# Recognition of a Response Regulator by a Nanobody: A Case Study in Side-Chain Replacement

The target is a response regulator transcription factor from Paraburkholderia, possibly a single domain of it. The binder is a nanobody, a single antibody domain that recognizes its target mainly through three loops, CDR1, CDR2 and CDR3. Both the complexes and the binding outcomes described here are computed, not measured. Residues are numbered sequentially along each chain shown, not by an antibody scheme.

Target sequence: MKGGAVDFLIKPFDEDVLMRAVDAALARAHVLRKEAQGAAALQALYQSLTPREQELLPLLASGLSNKQAAAVLGITEYTVQVHRGHVMIKMQADSFATLVKKASKLQLERSSTTTFDV

Starting nanobody: QVQLQESGGGLVQAGGSLRVSCAASGRDLEYYIVAWFRQAPGKEREFLAAMNQSGRTDYGDSVRGRFTISRDYAKNSVDLQLDGLRPEDTAVYYCAAVLTLIISRNPEKYDYWGQGTQVTVSS

Predicted complex (target, then binder):
């Protein structure tokens, strides 16, 4: 251990400043863990959708009508309305605003091969 | 259901630039995740860049800072600006699209592919 004028454990820090830095780091670690858990849960809901339901969600989030979404998917408007109902239930969205918010959060996800942000 | 066509490839000297374009017919690319890949002979397809419906991007490590993906809504196209080209950038460049919310670097996650455009970088 270094002696003399510079002792890392004693001289260069204020106990209150250190404790606040530790508290801030712990609070941030907790927030990051909760965000990762929330993102994983949301991704699991999305993966529970059928392939057609997964295709519909981007269209709904873009604000397309049933007619417009039906044209993109090559299916009937009635079938779109049925899929929309299933998407709302499976995504646990009690309103369209909630569904759009969940879709926006999914759009922040990176490729499955990336474990850390840059 | 969507048909993709790449263009803008060609021969360029090292250090030069090209812009390759991925245009769609029949459907709006606005709703799709669009990605660019390349493949040199004897190599696997390499992820270059992708853009989702909200304009969020992802870049492969080998091209970050040199390549730029952008959308042109008027042309219904997604372009890749290739700057600082090197001989090792010589490949067939492919665009791909998928109707999902999450960008993937895995080519198997993309449903629609163009035929590719050749980019050749001479020393």
């Amino acid at each position: 251990m270094k002696g003399g004028a510079v002792d890392f454990l004693i001289k260069p820090f204020d106990e209150d400043v250190l404790m606040r830095a530790v508290d801030a780091a712990l609070a941030r670690a907790h927030v990051l863990r909760k965000e990762a858990q929330g993102a994983a849960a949301l991704q699991a809901l999305y993966q529970s959708l059928t392939p057609r339901e997964q295709e519909l969600l981007p269209l709904l989030a873009s604000g397309l009508s049933n007619k417009q979404a039906a044209a993109v998917l090559g299916i009937t408007e009635y079938t779109v309305q049925v899929h929309r109902g299933h998407v709302m239930i499976k995504m646990q969205a009690d309103s369209f605003a909630t569904l759009v918010k969940k879709a926006s959060k999914l759009q922040l996800e990176r490729s499955s091969t990336t474990t850390f942000d840059v | 259901q969507v048909q993709l066509q790449e263009s803008g490839g060609g021969l360029v000297q090292a250090g030069g630039s090209l812009r390759v374009s991925c245009a769609a017919s029949g459907r709006d690319l606005e709703y799709y995740i669009v990605a660019w890949f390349r493949q040199a002979p004897g190599k696997e397809r390499e992820f270059l860049a992708a853009m989702n419906q909200s304009g969020r991007t992802d870049y492969g490590d080998s091209v970050r800072g040199r390549f730029t993906i952008s959308r042109d809504y008027a042309k219904n196209s997604v372009d890749l600006q290739l700057d600082g080209l090197r001989p090792e950038d010589t490949a067939v460049y492919y665009c791909a699209a998928v109707l999902t919310l999450i960008i993937s670097r895995n080519p198997e996650k993309y449903d629609y592919w163009g035929q590719g455009t050749q980019v050749t970088v001479s020393s």

The site on the target combines helical surface with a polar loop. Tyr46, Leu57, Pro58, Ala103, Leu106 and Gln107 form a largely apolar patch, which receives Leu101 of the binder's CDR3. Glu55 adds negative charge nearby, where Leu99 of CDR3 also rests. Leu59, Ser62 and Leu64 meet Tyr31 of CDR1. Beyond the helices, the target loop from Glu109 to Thr113 carries the positively charged Arg110, which pairs with Asp58 of CDR2. Each mutant below is compared with the parent, the best design so far; the starting nanobody is the first parent.

Mutant 1. Three mutations are combined: D58E in CDR2, and T100L and I102F in CDR3. In the parent, Asp58 forms a salt bridge with target Arg110, Thr100 only grazes Tyr46 and Pro58, and Ile102 lies against Gln43 and Tyr46. Per the model, binding after D58E, T100L and I102F moves downward relative to the parent, which is retained. Glu58 now hydrogen-bonds to Ser111, including its backbone, but no longer pairs with Arg110. Leu100 still makes only glancing contacts, and Phe102 shifts from Gln43 toward Phe116. The lost charge pairing may contribute, though the three changes cannot be separated.

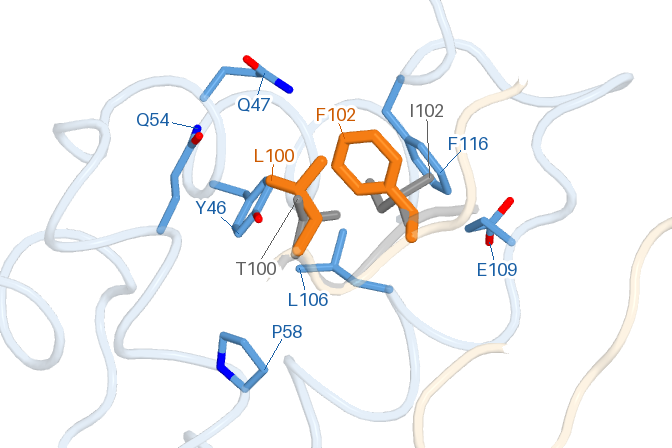
T100L and I102F near target residues Tyr46, Pro58 and Phe116, with the old side chains in gray, the new ones in orange and the target's residues in blue. Throughout, dashed lines are the polar contacts of just the one model drawn; the text goes by what most predictions agree on, which may be fewer bonds.

Mutant 2. The mutations are R27M in CDR1, N52Y in CDR2 and T100V in CDR3. Arg27 hydrogen-bonds to the backbone of target Ala71 and covers Val72; Asn52 hydrogen-bonds to the backbone of Gln107; Thr100 lightly meets Tyr46 and Pro58. Under R27M, N52Y and T100V, predicted affinity for the target goes down, and by a large margin, so the parent stays. The model finds no dependable placement for this variant, so its new contacts cannot be read. The much larger Tyr52 may fit poorly, but nothing here isolates its effect.

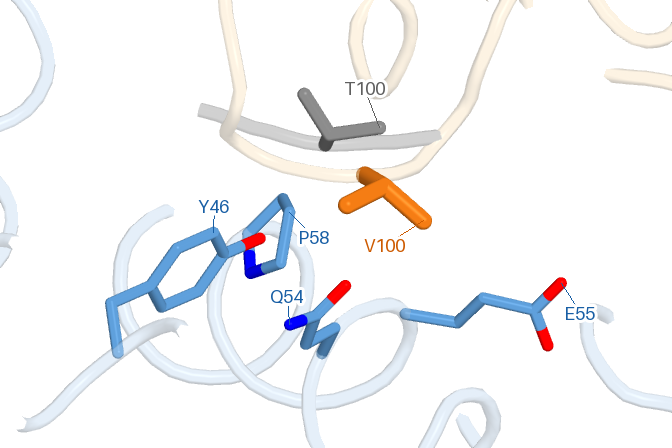
T100V laid onto the earlier design's pose, beside target residues Tyr46, Gln54, Glu55 and Pro58.

Mutant 3. Here R27D in CDR1 joins L99F and I102L in CDR3. Arg27 has the contacts with Ala71 and Val72 just described, Leu99 rests on target Glu55, Pro58 and Leu59, and Ile102 touches Gln43 and Tyr46. Following R27D, L99F and I102L, the modelled complex shows severely impaired binding, and the parent is unchanged. Again no trustworthy pose emerges. Reversing the charge at position 27 or enlarging the side chain at position 99 could be responsible, but the combination does not say which.

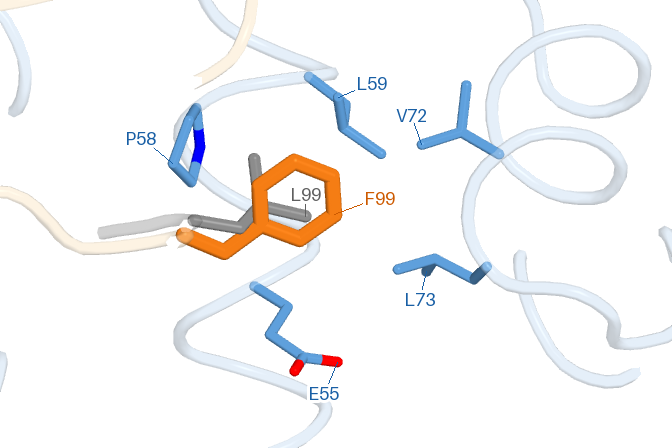
L99F laid onto the earlier design's pose, near target residues Glu55, Pro58 and Leu59.

Mutant 4. A single mutation, T100S, trims the CDR3 side chain that brushes target Tyr46 and Pro58. T100S in CDR3 is predicted to leave binding to the target essentially as it is, and the parent is kept. Ser100 gains a hydrogen bond to Tyr46; elsewhere, Asp58 settles against Arg110 while Leu99 loses its contact with Pro58. Serine and threonine are both small and carry the same hydroxyl group, which probably explains the small effect.

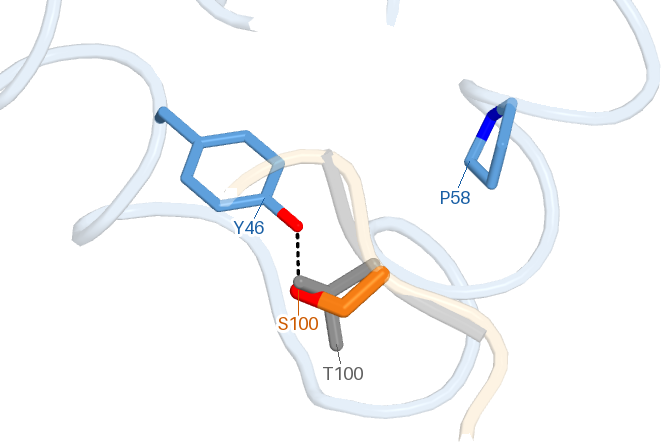
T100S beside target residues Tyr46 and Pro58.

Mutant 5. Y31H in CDR1, R56E in CDR2 and L99M in CDR3 are made together. Tyr31 covers target Leu59, Ser62 and Leu64; Arg56 lies along Leu108; Leu99 contacts Glu55, Pro58 and Leu59. Once Y31H, R56E and L99M are made, the binder is expected to grip the target about as tightly as the parent does, and the parent stays. His31 still reaches Leu59 and Leu64 and adds Val72. Glu56 forms a salt bridge with Arg110, and Met99 keeps Glu55 and Leu59. Meanwhile, Arg27 loses its contacts with Ala71 and Val72, and Gln53 its hydrogen bond to Gln107. Gains and losses may simply offset each other.

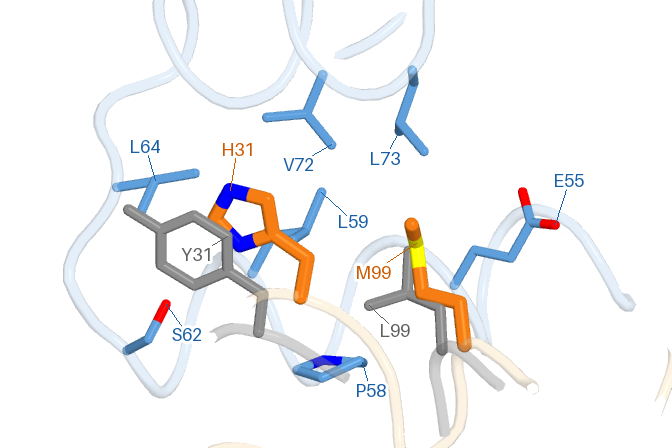
Y31H and L99M near target residues Glu55, Pro58, Leu59, Ser62 and Leu64.

Mutant 6. L101Y alters the CDR3 residue set in the apolar patch. Leu101 touches target Tyr46, Leu57, Pro58, Ala103, Leu106 and Gln107, and its backbone hydrogen-bonds to Tyr46. Per the model, binding after L101Y moves sharply downward relative to the parent, which remains in place. No reliable pose is available for Tyr101. The likely reason is size: a bulky ring with a polar hydroxyl replaces a compact apolar side chain that has target residues on many sides.

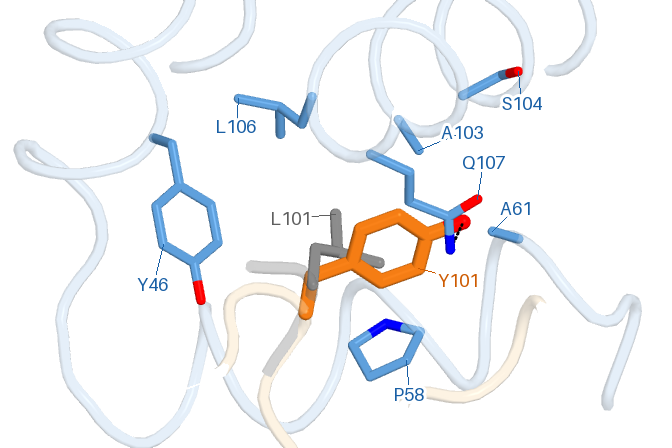
L101Y against target residues Tyr46, Pro58, Ala103, Leu106 and Gln107.

Mutant 7. T100R returns to the CDR3 position where threonine makes only slight contact with target Tyr46 and Pro58. Under T100R, predicted affinity for the target goes up, and the mutation is carried forward in a new parent. Arg100 both hydrogen-bonds to and lies against Gln54. A longer, charged side chain probably suits this polar edge of the site, where it can reach a partner that threonine does not.

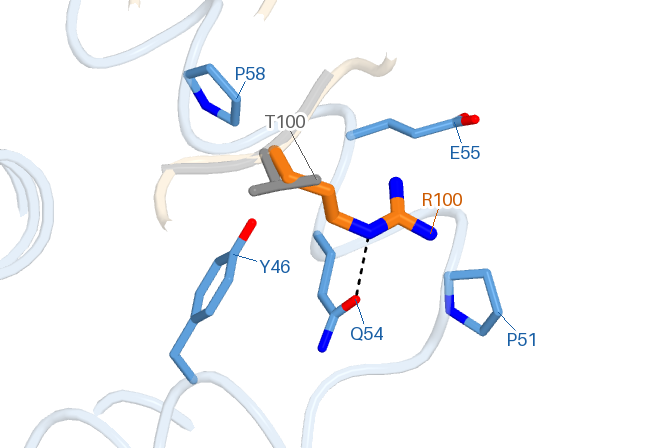
T100R near target residues Gln54, Glu55 and Pro58.

Mutant 8. I102A shortens a CDR3 side chain that, in the current parent, rests on target Gln43. Following I102A, the modelled complex shows greatly impaired binding, and the parent is retained. Ala102 keeps no steady contact with the target. Lost apolar bulk is the plausible cause, although the single contact recorded for Ile102 seems too modest to account for so large a drop.

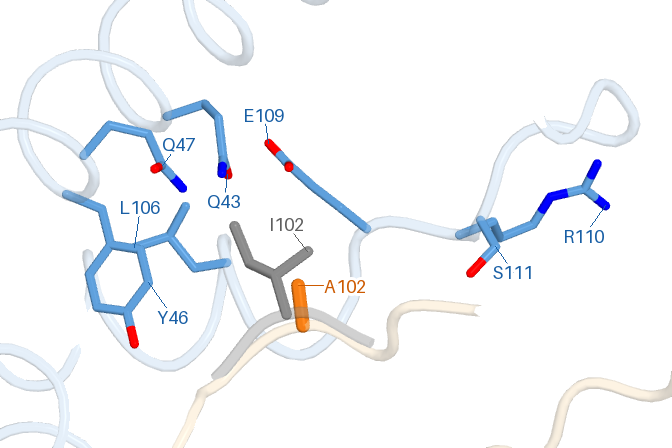
I102A near target residues Gln43, Tyr46, Leu106 and Glu109.

Mutant 9. Y31D replaces the CDR1 tyrosine that covers target Leu59, Ser62 and Leu64. Y31D in CDR1 is predicted to weaken binding to the target greatly, so the parent does not change. The variant has no dependable pose. Aspartate is smaller and negatively charged, and so is probably a poor replacement for an aromatic ring resting between two leucines.

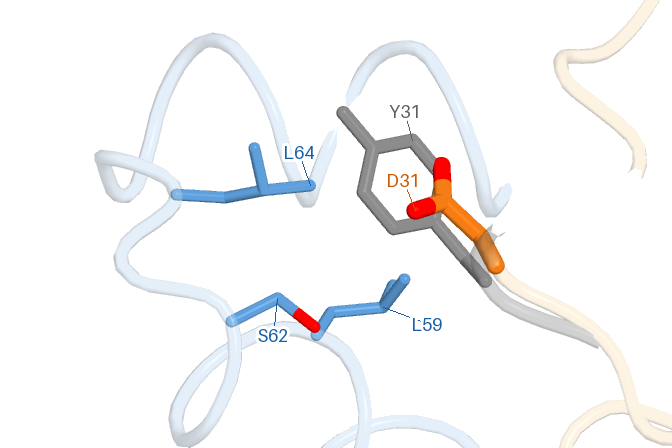
Y31D laid onto the earlier design's pose, at target residues Leu59, Ser62 and Leu64.

Mutant 10. R105D reverses the charge of a CDR3 residue that has only a faint contact with target Asp117. Once R105D is made, the binder is predicted to grip the target more tightly than the parent does, and it becomes the new parent. Asp105 forms a salt bridge with Arg110 and also touches Thr113. Phe47 and Asp58 of the binder now lie against Arg110 as well, and Ile102 meets Glu109. Opposite charge facing Arg110 is the likely benefit.

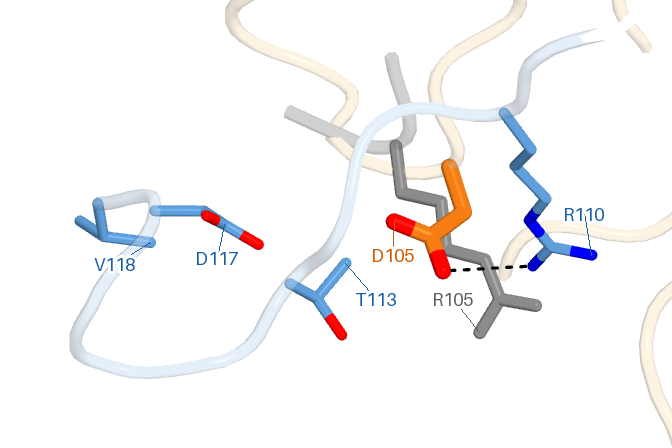
R105D near target residues Arg110, Thr113 and Asp117.

Mutant 11. Q53N and R56I in CDR2 are combined with L101I in CDR3. Gln53 hydrogen-bonds to target Gln107; Arg56 hydrogen-bonds to the backbone of Leu108 and Glu109 and lies on Leu108; Leu101 occupies the apolar patch. Per the model, binding after Q53N, R56I and L101I moves upward relative to the parent, and all three mutations are carried forward. Asn53 hydrogen-bonds to both Ser62 and Gln107, Ile56 rests on Gln107, and Ile101 keeps its predecessor's side-chain neighbors but not the backbone hydrogen bond to Tyr46. Ser54 gains a hydrogen bond to Gln107, and the backbone of Thr57 gains one to Arg110, while Asn52 loses its own to the Gln107 backbone. Binder Arg64 also no longer sits near Arg110, which may relieve some repulsion. The share of each mutation is unknown.

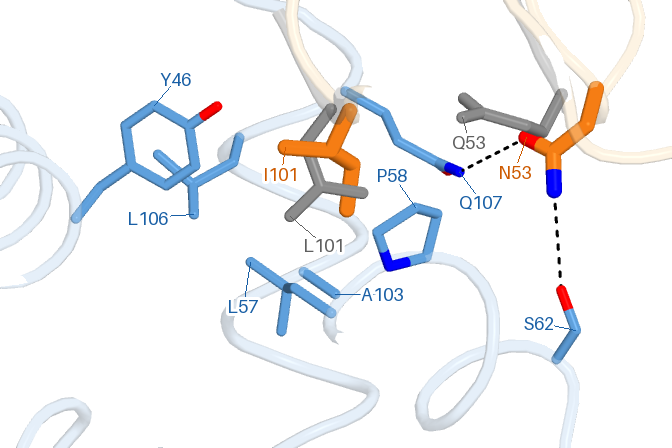
Q53N and L101I near target residues Tyr46, Leu57, Ser62, Leu106 and Gln107.

Mutant 12. D58S in CDR2 is joined by L99E and N106D in CDR3. Asp58 pairs with target Arg110, Leu99 contacts Glu55, Pro58 and Leu59, and Asn106 touches Thr113. Under D58S, L99E and N106D, predicted affinity for the target goes down steeply, and the parent holds. No credible pose is found. Glu99 would bring negative charge close to Glu55, a likely source of repulsion, but the loss of Asp58 could matter too.

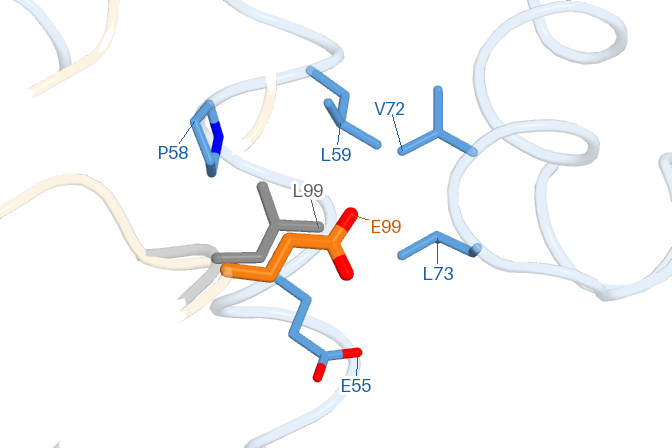
L99E laid onto the earlier design's pose, near target residues Glu55, Pro58 and Leu59.

Mutant 13. K109G removes a CDR3 side chain that forms a salt bridge with target Asp117. Following K109G, the modelled complex shows essentially unchanged binding, and the parent is kept. Gly109 makes no lasting contact with the target. The lost salt bridge therefore seems to contribute little.

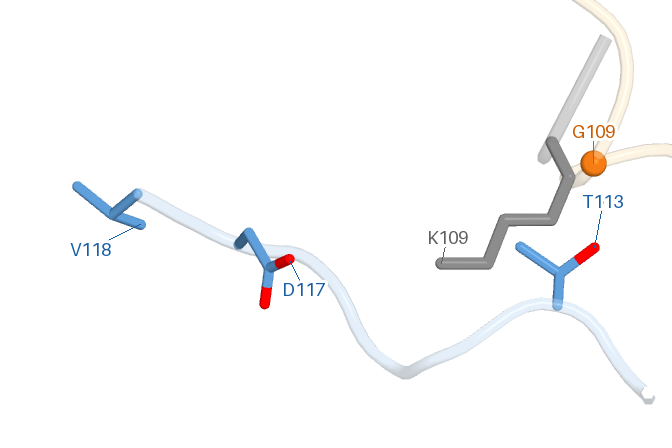
K109G near target residues Thr113, Asp117 and Val118.

Mutant 14. R100I replaces the arginine introduced at position 100 of CDR3. In the current parent, Arg100 hydrogen-bonds to target Gln54, lies against it, and forms a salt bridge with Glu55. R100I in CDR3 is predicted to weaken binding to the target by a wide margin, so Arg100 stays. Ile100 merely skims Tyr46, Gln54 and Pro58. An uncharged, apolar side chain cannot replace the pairing with Glu55, which probably accounts for much of the loss.

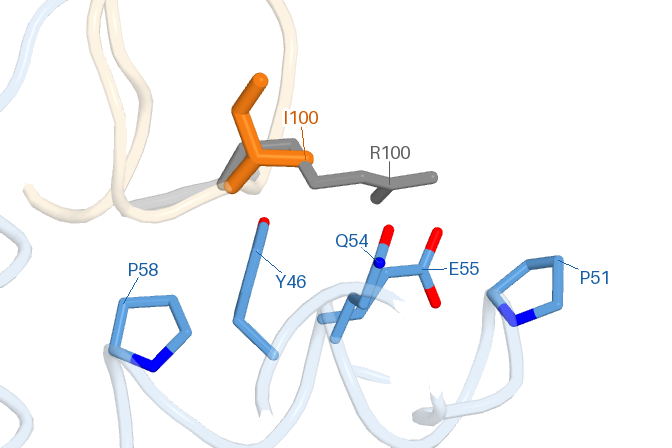
R100I near target residues Tyr46, Gln54, Glu55 and Pro58.

Mutant 15. R27H changes the CDR1 arginine, which now hydrogen-bonds to the backbone of target Val72. Once R27H is made, the binder is expected to grip the target about as tightly as the parent does, and the parent stays. His27 has only a slight contact with Val72. The arginine's hydrogen bond thus appears to add little.

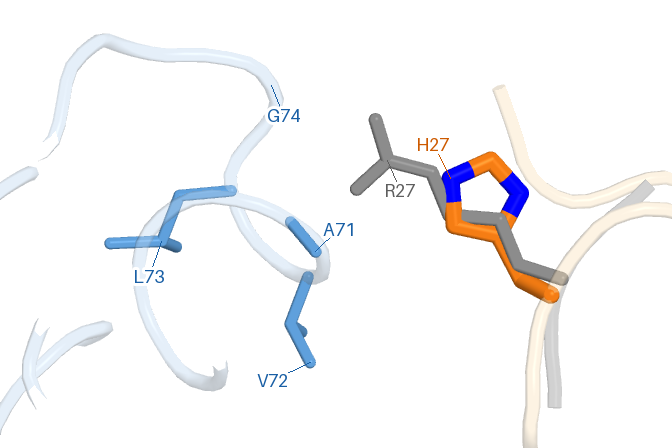
R27H near target residues Ala71, Val72 and Leu73.

The best design overall is the parent that emerges from mutant 11. It differs from the starting nanobody by Q53N, R56I, T100R, L101I and R105D, and is predicted to bind far better than that start.

Final nanobody: QVQLQESGGGLVQAGGSLRVSCAASGRDLEYYIVAWFRQAPGKEREFLAAMNNSGITDYGDSVRGRFTISRDYAKNSVDLQLDGLRPEDTAVYYCAAVLRIIISDNPEKYDYWGQGTQVTVSS

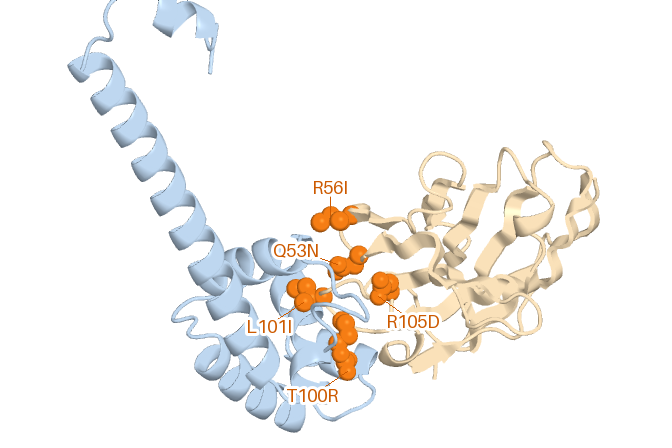
The whole final complex, with the target in pale blue, the binder in pale orange and the side chains that differ from the start shown as orange spheres.

## What this target wants from a binder

The predictions favor a compact, branched apolar side chain at binder position 101, set among target Tyr46, Leu57, Pro58, Ala103, Leu106 and Gln107. Leucine and isoleucine both serve there; tyrosine is strongly disfavored. Position 102 also needs apolar bulk: alanine costs a great deal, while phenylalanine and leucine appear only in losing combinations, so their own effects remain open. At position 31, an aromatic side chain suits target Leu59 and Leu64. Histidine is tolerated in combination, but aspartate is not.

Charge matters around this core. Arginine at position 100 suits Gln54 and Glu55, whereas isoleucine in its place is heavily penalized. Aspartate at position 105 complements Arg110. Aspartate at position 58 makes the same pairing, and both combinations that replace it do worse, though neither isolates its role. Position 99 seems to prefer an uncharged, flexible apolar side chain such as leucine or methionine; glutamate beside Glu55 looks unwise, but was tried only alongside other changes. Asparagine at 53 and isoleucine at 56 belong to a favorable combination, with their separate contributions unresolved.

Not every visible contact carries weight. Removing the lysine at 109, or replacing the arginine at 27 with histidine, makes little predicted difference. The predictions therefore favor filling the apolar patch with side chains of the right size, placing positive charge toward Glu55 and negative charge toward Arg110, and avoiding oversized rings in the patch or acidic groups against the leucines.